The starting design was a nanobody (VHH) set against a bacterial DNA-binding response regulator.

Target sequence: MLKKEMDGLEYQNLKINPLEQTVYYFGEEIPLTNREFQLLYLLLKYQGQVFSKRQIYEQITEDGERVDYHTVEITISRIRKKLEAYSGRTDFIITIRGRGYKFRK

Starting binder sequence: QVQLQESGGGLVQPGGSLRLSCAASGSISSIRLMGWYRQPPGKQREWVATIFSSGRTNYADSVKGRFAISRDNAKNTVYLQMNDLKPEDTAVYYCNAYTRSSESWGQGTQVTVSS

Backbone model:
């Protein structure tokens, strides 16, 4: 098994284990759905890069899956609520008006 | 499914104290964390405090040092002890619980702090 194909990521006290598909804040697991995990992982992996809703949609949905990209907005909202509940912070994922979303630096 | 019932709200003078209770029932073994939010008049709902299954707690800056969240596992009840209350603490207080896939909310309890 190649555990290093998806390296673990950290931002301060937020830790992502991509092999287990788990996220922790100060050691407390934040329970995410698969879609929520993939979105958060994408943004943190490319920290600081702005992704449009369409770019995010293409990364978090499977080929032939027919959902609209409003799903991206819903997923972002759910991630933000969970991050706030665990960390008290709302500033991990930043909306760039007219362009998309990024994980803060 | 998890059901939440808040109680303990009321009218209190500035500097006073209240203790809110949130009783959980239903699928309580699935709860990963519980917390308190509040909605001040004319404002959006805002986070107040969280208690994790481990017992660790976290607080909004505006209430640190004045509020304390705790849990009684035997009663499946989470408490919010609110001390040194200020007029800006006036809000409807909501209890919340997260499971892995869902969230549940109580109906809210009114806290009014007035001179």
């Amino acid at each position: 098994m190649l555990k290093k194909e998806m390296d673990g990521l950290e931002y301060q006290n937020l830790k992502i284990n991509p092999l287990e598909q788990t996220v922790y804040y100060f050691g407390e697991e934040i329970p995410l759905t698969n879609r929520e995990f993939q979105l958060l992982y994408l943004l943190l992996k490319y920290q600081g890069q702005v992704f449009s809703k369409r770019q995010i949609y293409e990364q978090i949905t499977e080929d032939g899956e027919r959902v609209d990209y409003h799903t991206v907005e819903i997923t972002i909202s759910r991630i933000r609520k969970k991050l706030e509940a665990y960390s008290g912070r709302t500033d991990f994922i930043i909306t760039i008006r007219g362009r998309g979303y990024k994980f803060r630096k | 499914q998890v059901q939440l019932q808040e109680s303990g709200g009321g009218l209190v003078q500035p500097g006073g104290s209240l203790r809110l209770s949130c009783a959980a029932s239903g699928s309580i073994s699935s709860i990963r964390l519980m917390g308190w939010y509040r909605q001040p008049p004319g404002k959006q709902r805002e986070w107040v405090a969280t208690i994790f299954s481990s017992g660790r707690t976290n607080y909004a800056d505006s209430v640190k040092g004045r509020f304390a969240i705790s849990r009684d596992n035997a009663k499946n009840t989470v408490y919010l002890q609110m001390n040194d209350l200020k007029p800006e603490d006036t809000a409807v207080y909501y209890c919340n619980a997260y499971t892995r896939s869902s969230e549940s909310w109580g109906q809210g309890t009114q806290v009014t702090v007035s001179s």

Residues are numbered sequentially along each chain, not by an antibody scheme. All structures and binding effects described here were computed, and none was measured in a laboratory.

The binder lay across a target helix and the neighbouring loops. On the helix side, its L33, W47, T50, N58 and Y98 covered the target stretch from K82 to G88. Binder F52 spanned target Y86 and E28, while S54 and R56 hydrogen-bonded to the loop carrying target F26 and E28. Binder R32 and R100 both reached target E29 and P31. This design was the first reference, the best design so far, from which each mutant was made and against which it was judged.

The first mutant was N58→F, in CDR2, where the asparagine had hydrogen-bonded to the backbone of target Y86. Against the target, this form was predicted to perform worse than the reference. It had no reliable pose. A phenyl ring cannot make that hydrogen bond, which may explain the decline.

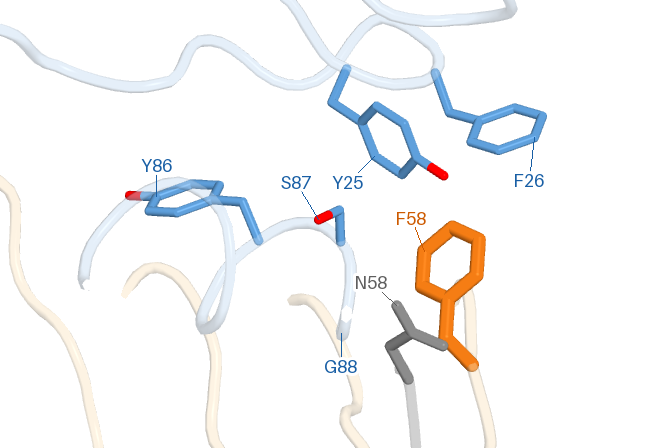
N58→F near target F26, Y86 and S87, with the old side chain in gray, the new one in orange and target residues in blue. The close-ups each come from a single predicted structure, whose polar contacts are dashed; some don't hold up in repeat predictions, and the text doesn't count them.

T50→Y/Y98→H altered CDR2 and CDR3 together. Binder T50 had rested on target A85 and hydrogen-bonded to its backbone, and Y98 had leaned on target K82. Predicted binding was impaired, and the binder could not be placed with confidence. Tyrosine may have been too large for a site so close to the helix backbone, although the two effects were not separated here.

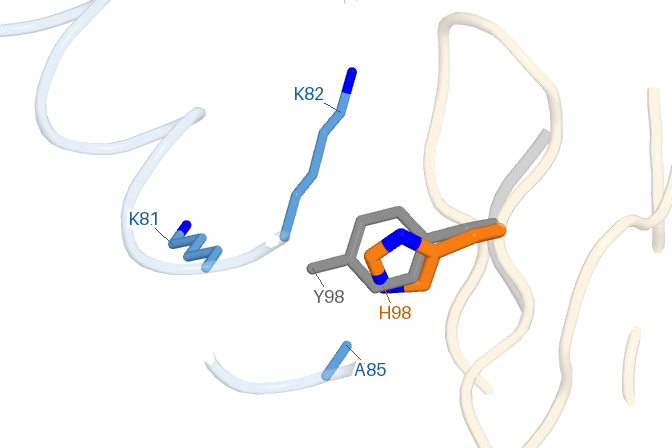
Y98→H, laid onto the earlier design's pose, with target K81, K82 and A85.

S54→D/R100→T replaced a CDR2 serine that hydrogen-bonded to target E28 and a CDR3 arginine that formed a salt bridge with target E29 and touched P31. The pair probably weakened binding, according to the prediction. No dependable pose emerged. An aspartate beside target E28 would bring like charges together, a plausible but unisolated cause.

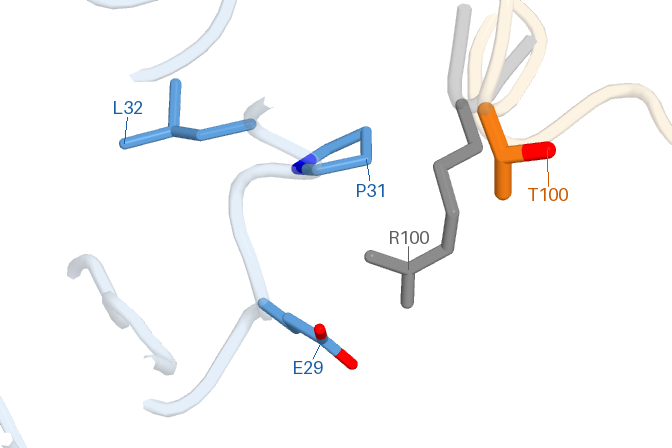
R100→T, laid onto the earlier design's pose, with target E29, P31 and L32.

R56→L/R100→Y changed the same CDR3 arginine along with binder R56, which had lain against target F26 and hydrogen-bonded to its backbone. This form was computed to fare worse than the reference, and its placement was uncertain. It removed positive charge facing an acidic stretch of the target, and leucine could not supply the backbone hydrogen bond.

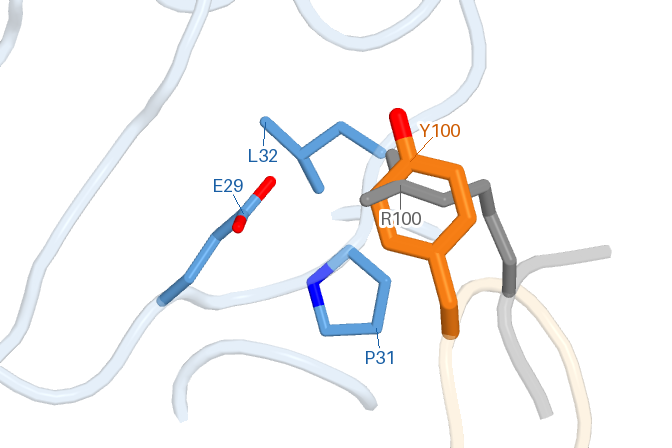
R100→Y beside target E29, P31 and L32.

L33→H, in CDR1, replaced a leucine packed against target Y86. Modelled binding was impaired, with no well-defined pose. The polar imidazole was presumably a poorer partner for the tyrosine ring than the nonpolar leucine.

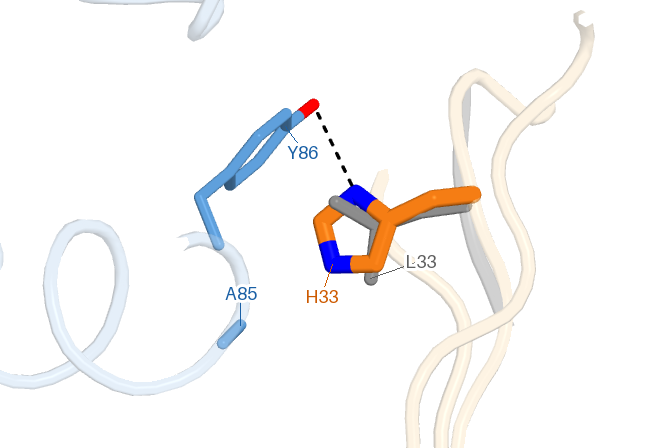
L33→H beside target A85 and Y86.

T57→I changed a CDR2 residue that had no lasting contact with the target. In the prediction, it probably reduced binding. The mutant's position was unresolved, and the contacts offered no explanation.

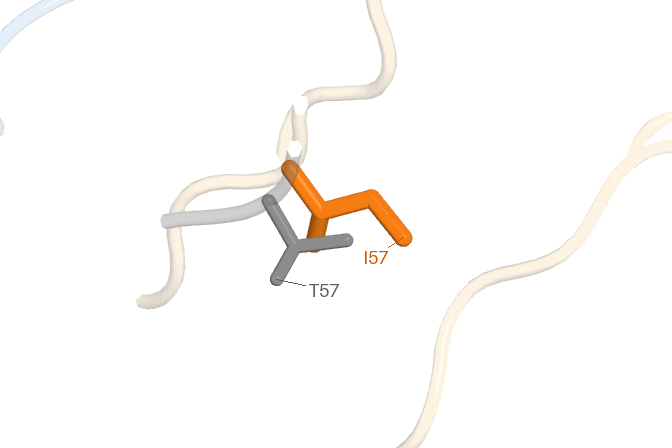
T57→I, with no target residue close enough to be drawn.

N58→Y/Y98→Q replaced the binder's hydrogen-bond partner for the backbone of target Y86 and the ring resting on target K82. This form was predicted to perform below the reference and yielded no trustworthy pose. The result matched the earlier aromatic replacement at 58, though the glutamine may also have contributed.

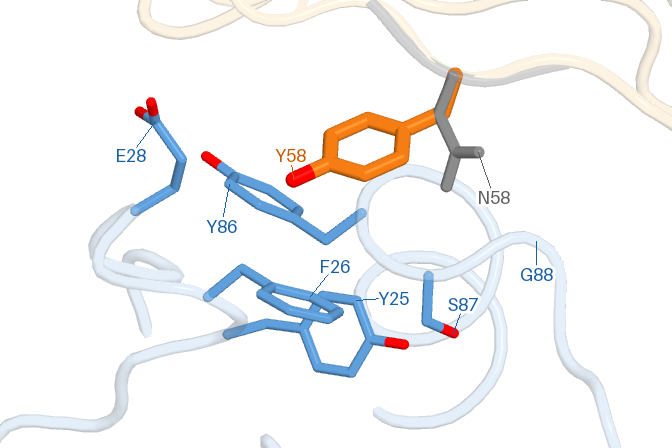
N58→Y, laid onto the earlier design's pose, near target F26, Y86 and S87.

R32→G/S54→A/Y98→F touched all three CDRs. Binder R32 had paired with target E29 and packed on P31, S54 had hydrogen-bonded to target E28, and Y98 had met target K82. Predicted binding was impaired, again without a settled pose. Glycine left no side chain to cover the proline and alanine no hydroxyl for the glutamate, so either loss could have mattered.

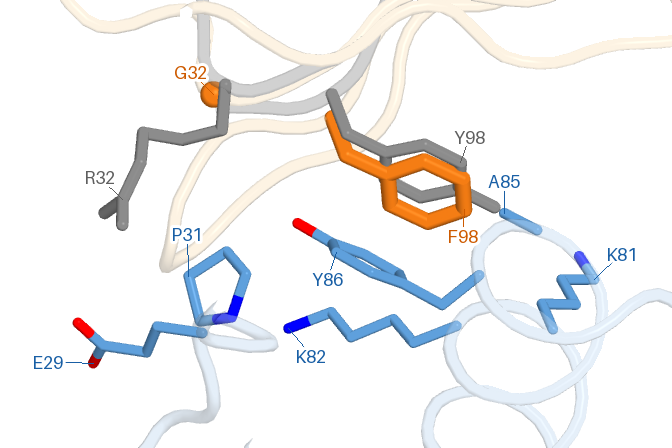
Y98→F and R32→G, with target E29, P31, K82 and Y86.

Y98→H was then made alone, exchanging the ring on target K82 for a smaller one. The computation indicated that it probably improved binding, and this mutant became the reference. Binder H98 packed on target A85, which was now also touched by binder L33, while T50 lost its packing there. The smaller ring may have let the binder settle differently against the helix. The result also pointed to T50→Y as the likely liability in the earlier pair.

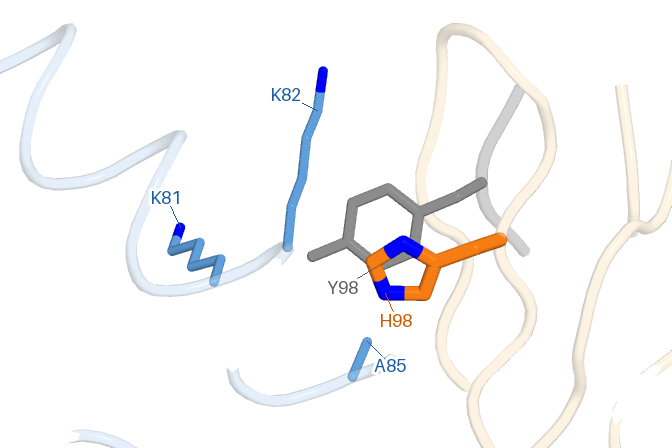
Y98→H beside target K81, K82 and A85.

R56→H/N58→L/R100→H was built on this reference. There, binder R56 hydrogen-bonded to the backbone of target F26 and formed a salt bridge with E28, N58 bonded to the backbone of target S87, and R100 engaged target E29 and P31. The form was predicted to perform far worse and could not be positioned reliably. Histidine is shorter than arginine and mostly uncharged, and leucine is nonpolar, so several polar links were probably lost at once.

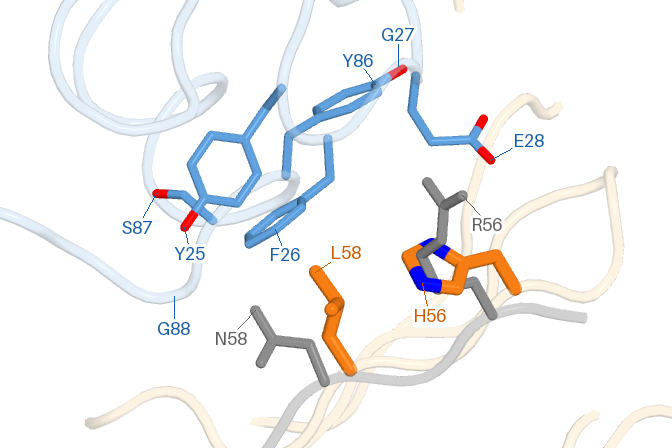
N58→L and R56→H near target F26, E28, Y86 and S87.

F52→W/S54→N/R56→H was confined to CDR2. Binder F52 had packed between target E28 and Y86, S54 and R56 had both bonded to that glutamate, and R56 also to the backbone of target F26. Computed binding was severely impaired, and no convincing pose was found. Crowding and loss of charge around target E28 were possible causes. Both large declines so far included R56→H, but neither isolated it.

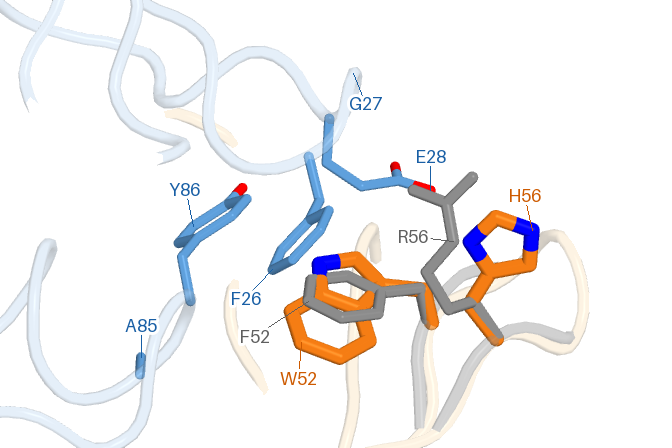
F52→W and R56→H, laid onto the earlier design's pose, with target F26, E28 and Y86.

R32→H replaced a CDR1 arginine that, in the current reference, only packed on target P31. It probably strengthened binding in the model and was carried forward. Binder H32 kept the proline contact, H98 reached target K81, and R56 added packing on target E28. Binder R100 gave up its salt bridge with target E29 for a hydrogen bond to the backbone of target L32, and N58 lost its bond to target S87. A compact ring apparently suited the proline and may have left room for R100 to shift.

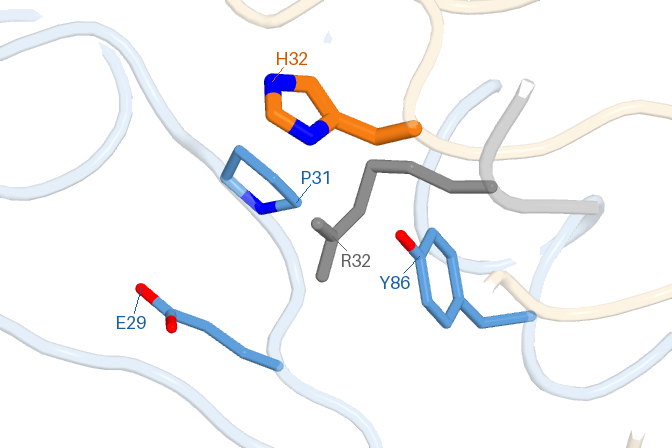
R32→H beside target E29, P31 and Y86.

N58→F/H98→W replaced the binder asparagine, now bonded to the backbone of target Y86 again, and the histidine lying on target K81, K82 and A85. This form was predicted to do worse than the reference. Binder W98 kept the same helix partners, while F58 packed on target F26 in place of the hydrogen bond. Binder R100 returned to target E29, losing its hold on target L32 and its backbone bond to K82. The new packing seemingly did not repay the lost hydrogen bonds, though neither replacement could be singled out.

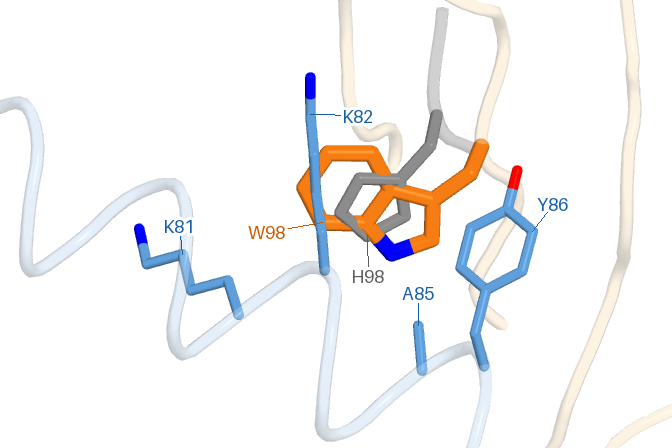
H98→W beside target K81, K82, A85 and Y86.

H98→Y restored the binder's original residue where histidine had touched target K81, K82 and A85. Predicted binding was greatly impaired. The tyrosine reached only target K82, binder L33 lost target A85, and R100 stopped packing on target L32 and regained target E29. This reversal supported the inference that tyrosine hindered close seating on the helix, a cost the recovered salt bridge did not offset.

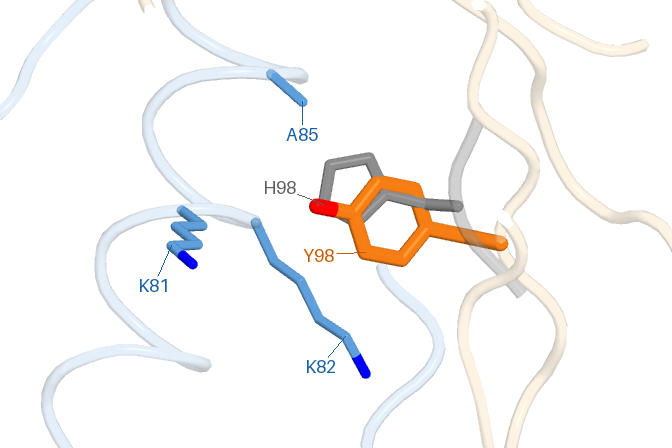
H98→Y beside target K81, K82 and A85.

H32→Y/H98→L replaced the binder histidines on target P31 and on target K81, K82 and A85. Together they probably improved modelled binding, and both were retained. Binder Y32 kept target P31 and extended to Y86, whereas L98 touched only target K82. The longer ring may have helped by spanning loop and helix, and leucine suits the hydrocarbon stem of a lysine, but the gain belonged to the pair.

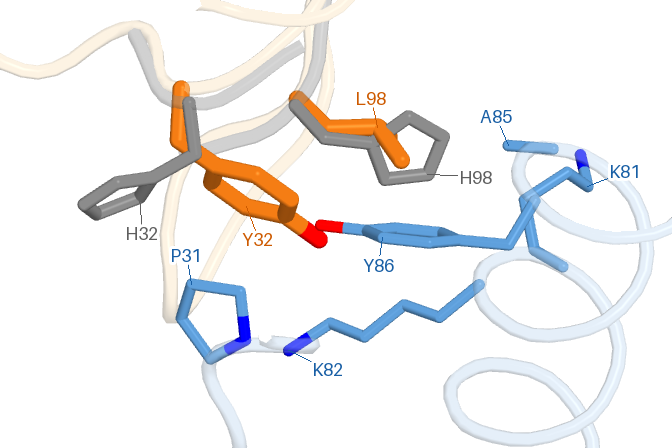
H98→L and H32→Y, with target P31, K82 and Y86.

F52→Y/R56→K/R100→T followed. Binder F52 had packed on target E28 and Y86, and R56 had packed on and bonded to target F26 and E28. Binder R100 had touched target P31 and L32, hydrogen-bonding to the L32 backbone and, through its own backbone, to target K82. This form was predicted to outperform the reference and replaced it. Binder Y52 kept its packing and added a hydrogen bond to the backbone of target Y86. Binder K56 preserved the salt bridge and backbone bond but no longer packed on target F26. Binder T100 lay on target L32 and T33 and kept the bond to K82, while binder N96 and L98 gained contacts with target K81. Adding a hydroxyl while conserving the charge at 56 plausibly helped, although no replacement was tested alone.

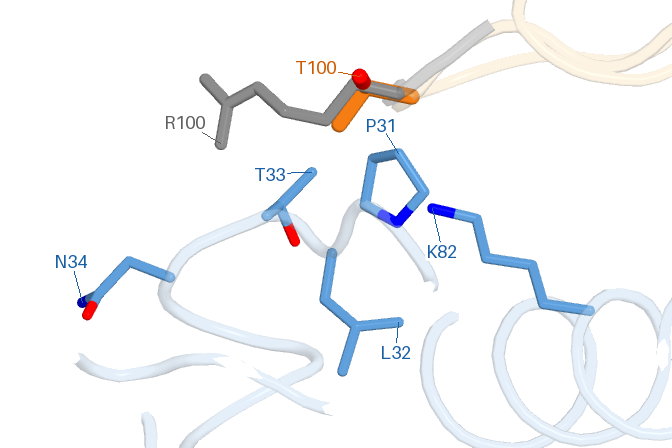
R100→T beside target P31, L32, T33 and K82.

That mutant, R32→Y/F52→Y/R56→K/Y98→L/R100→T relative to the start, was the best design overall. It was predicted to bind far better than the starting design, with a confidently modelled interface.

Final binder sequence: QVQLQESGGGLVQPGGSLRLSCAASGSISSIYLMGWYRQPPGKQREWVATIYSSGKTNYADSVKGRFAISRDNAKNTVYLQMNDLKPEDTAVYYCNALTTSSESWGQGTQVTVSS

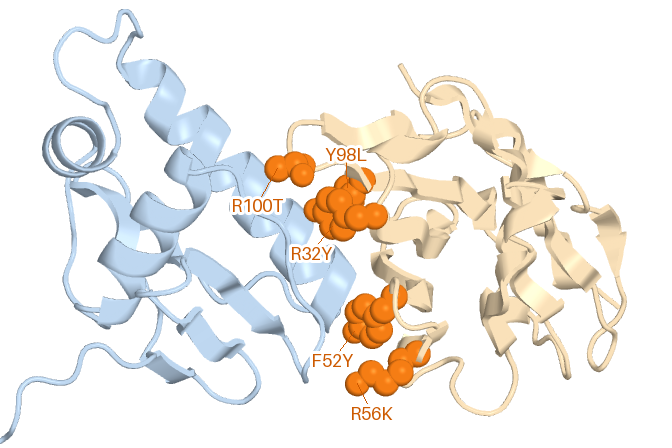
The whole final complex, with the target in pale blue, the binder in pale orange and the side chains that differ from the start as orange spheres.

The predictions favored a binder that sat closely on the target helix while holding the adjacent loops. Target A85 and Y86 were best served by nonpolar packing from binder L33, tyrosines at 32 and 52, and backbone hydrogen bonds from T50, Y52 and N58. The ring at 32 also covered target P31. Target F26 and E28 suited a small hydrogen-bond donor at binder 54 and a long cation, lysine or arginine, at 56. Target K81 and K82 suited a moderately sized histidine or leucine at binder 98, with Y37, N96, E103 and W105 gathered around K81 and E103 supplying the opposite charge. Threonine sufficed at binder 100, and the salt bridges to target E29 were dispensable.

The predictions argued against tyrosine at binder 98, histidine at 33, isoleucine at 57 and phenylalanine at 58. On the weaker evidence of combined replacements, they also disfavored other hydrophobic residues at 58, a bulky ring at 50, an acid at 54 and loss of the positive charge at 56.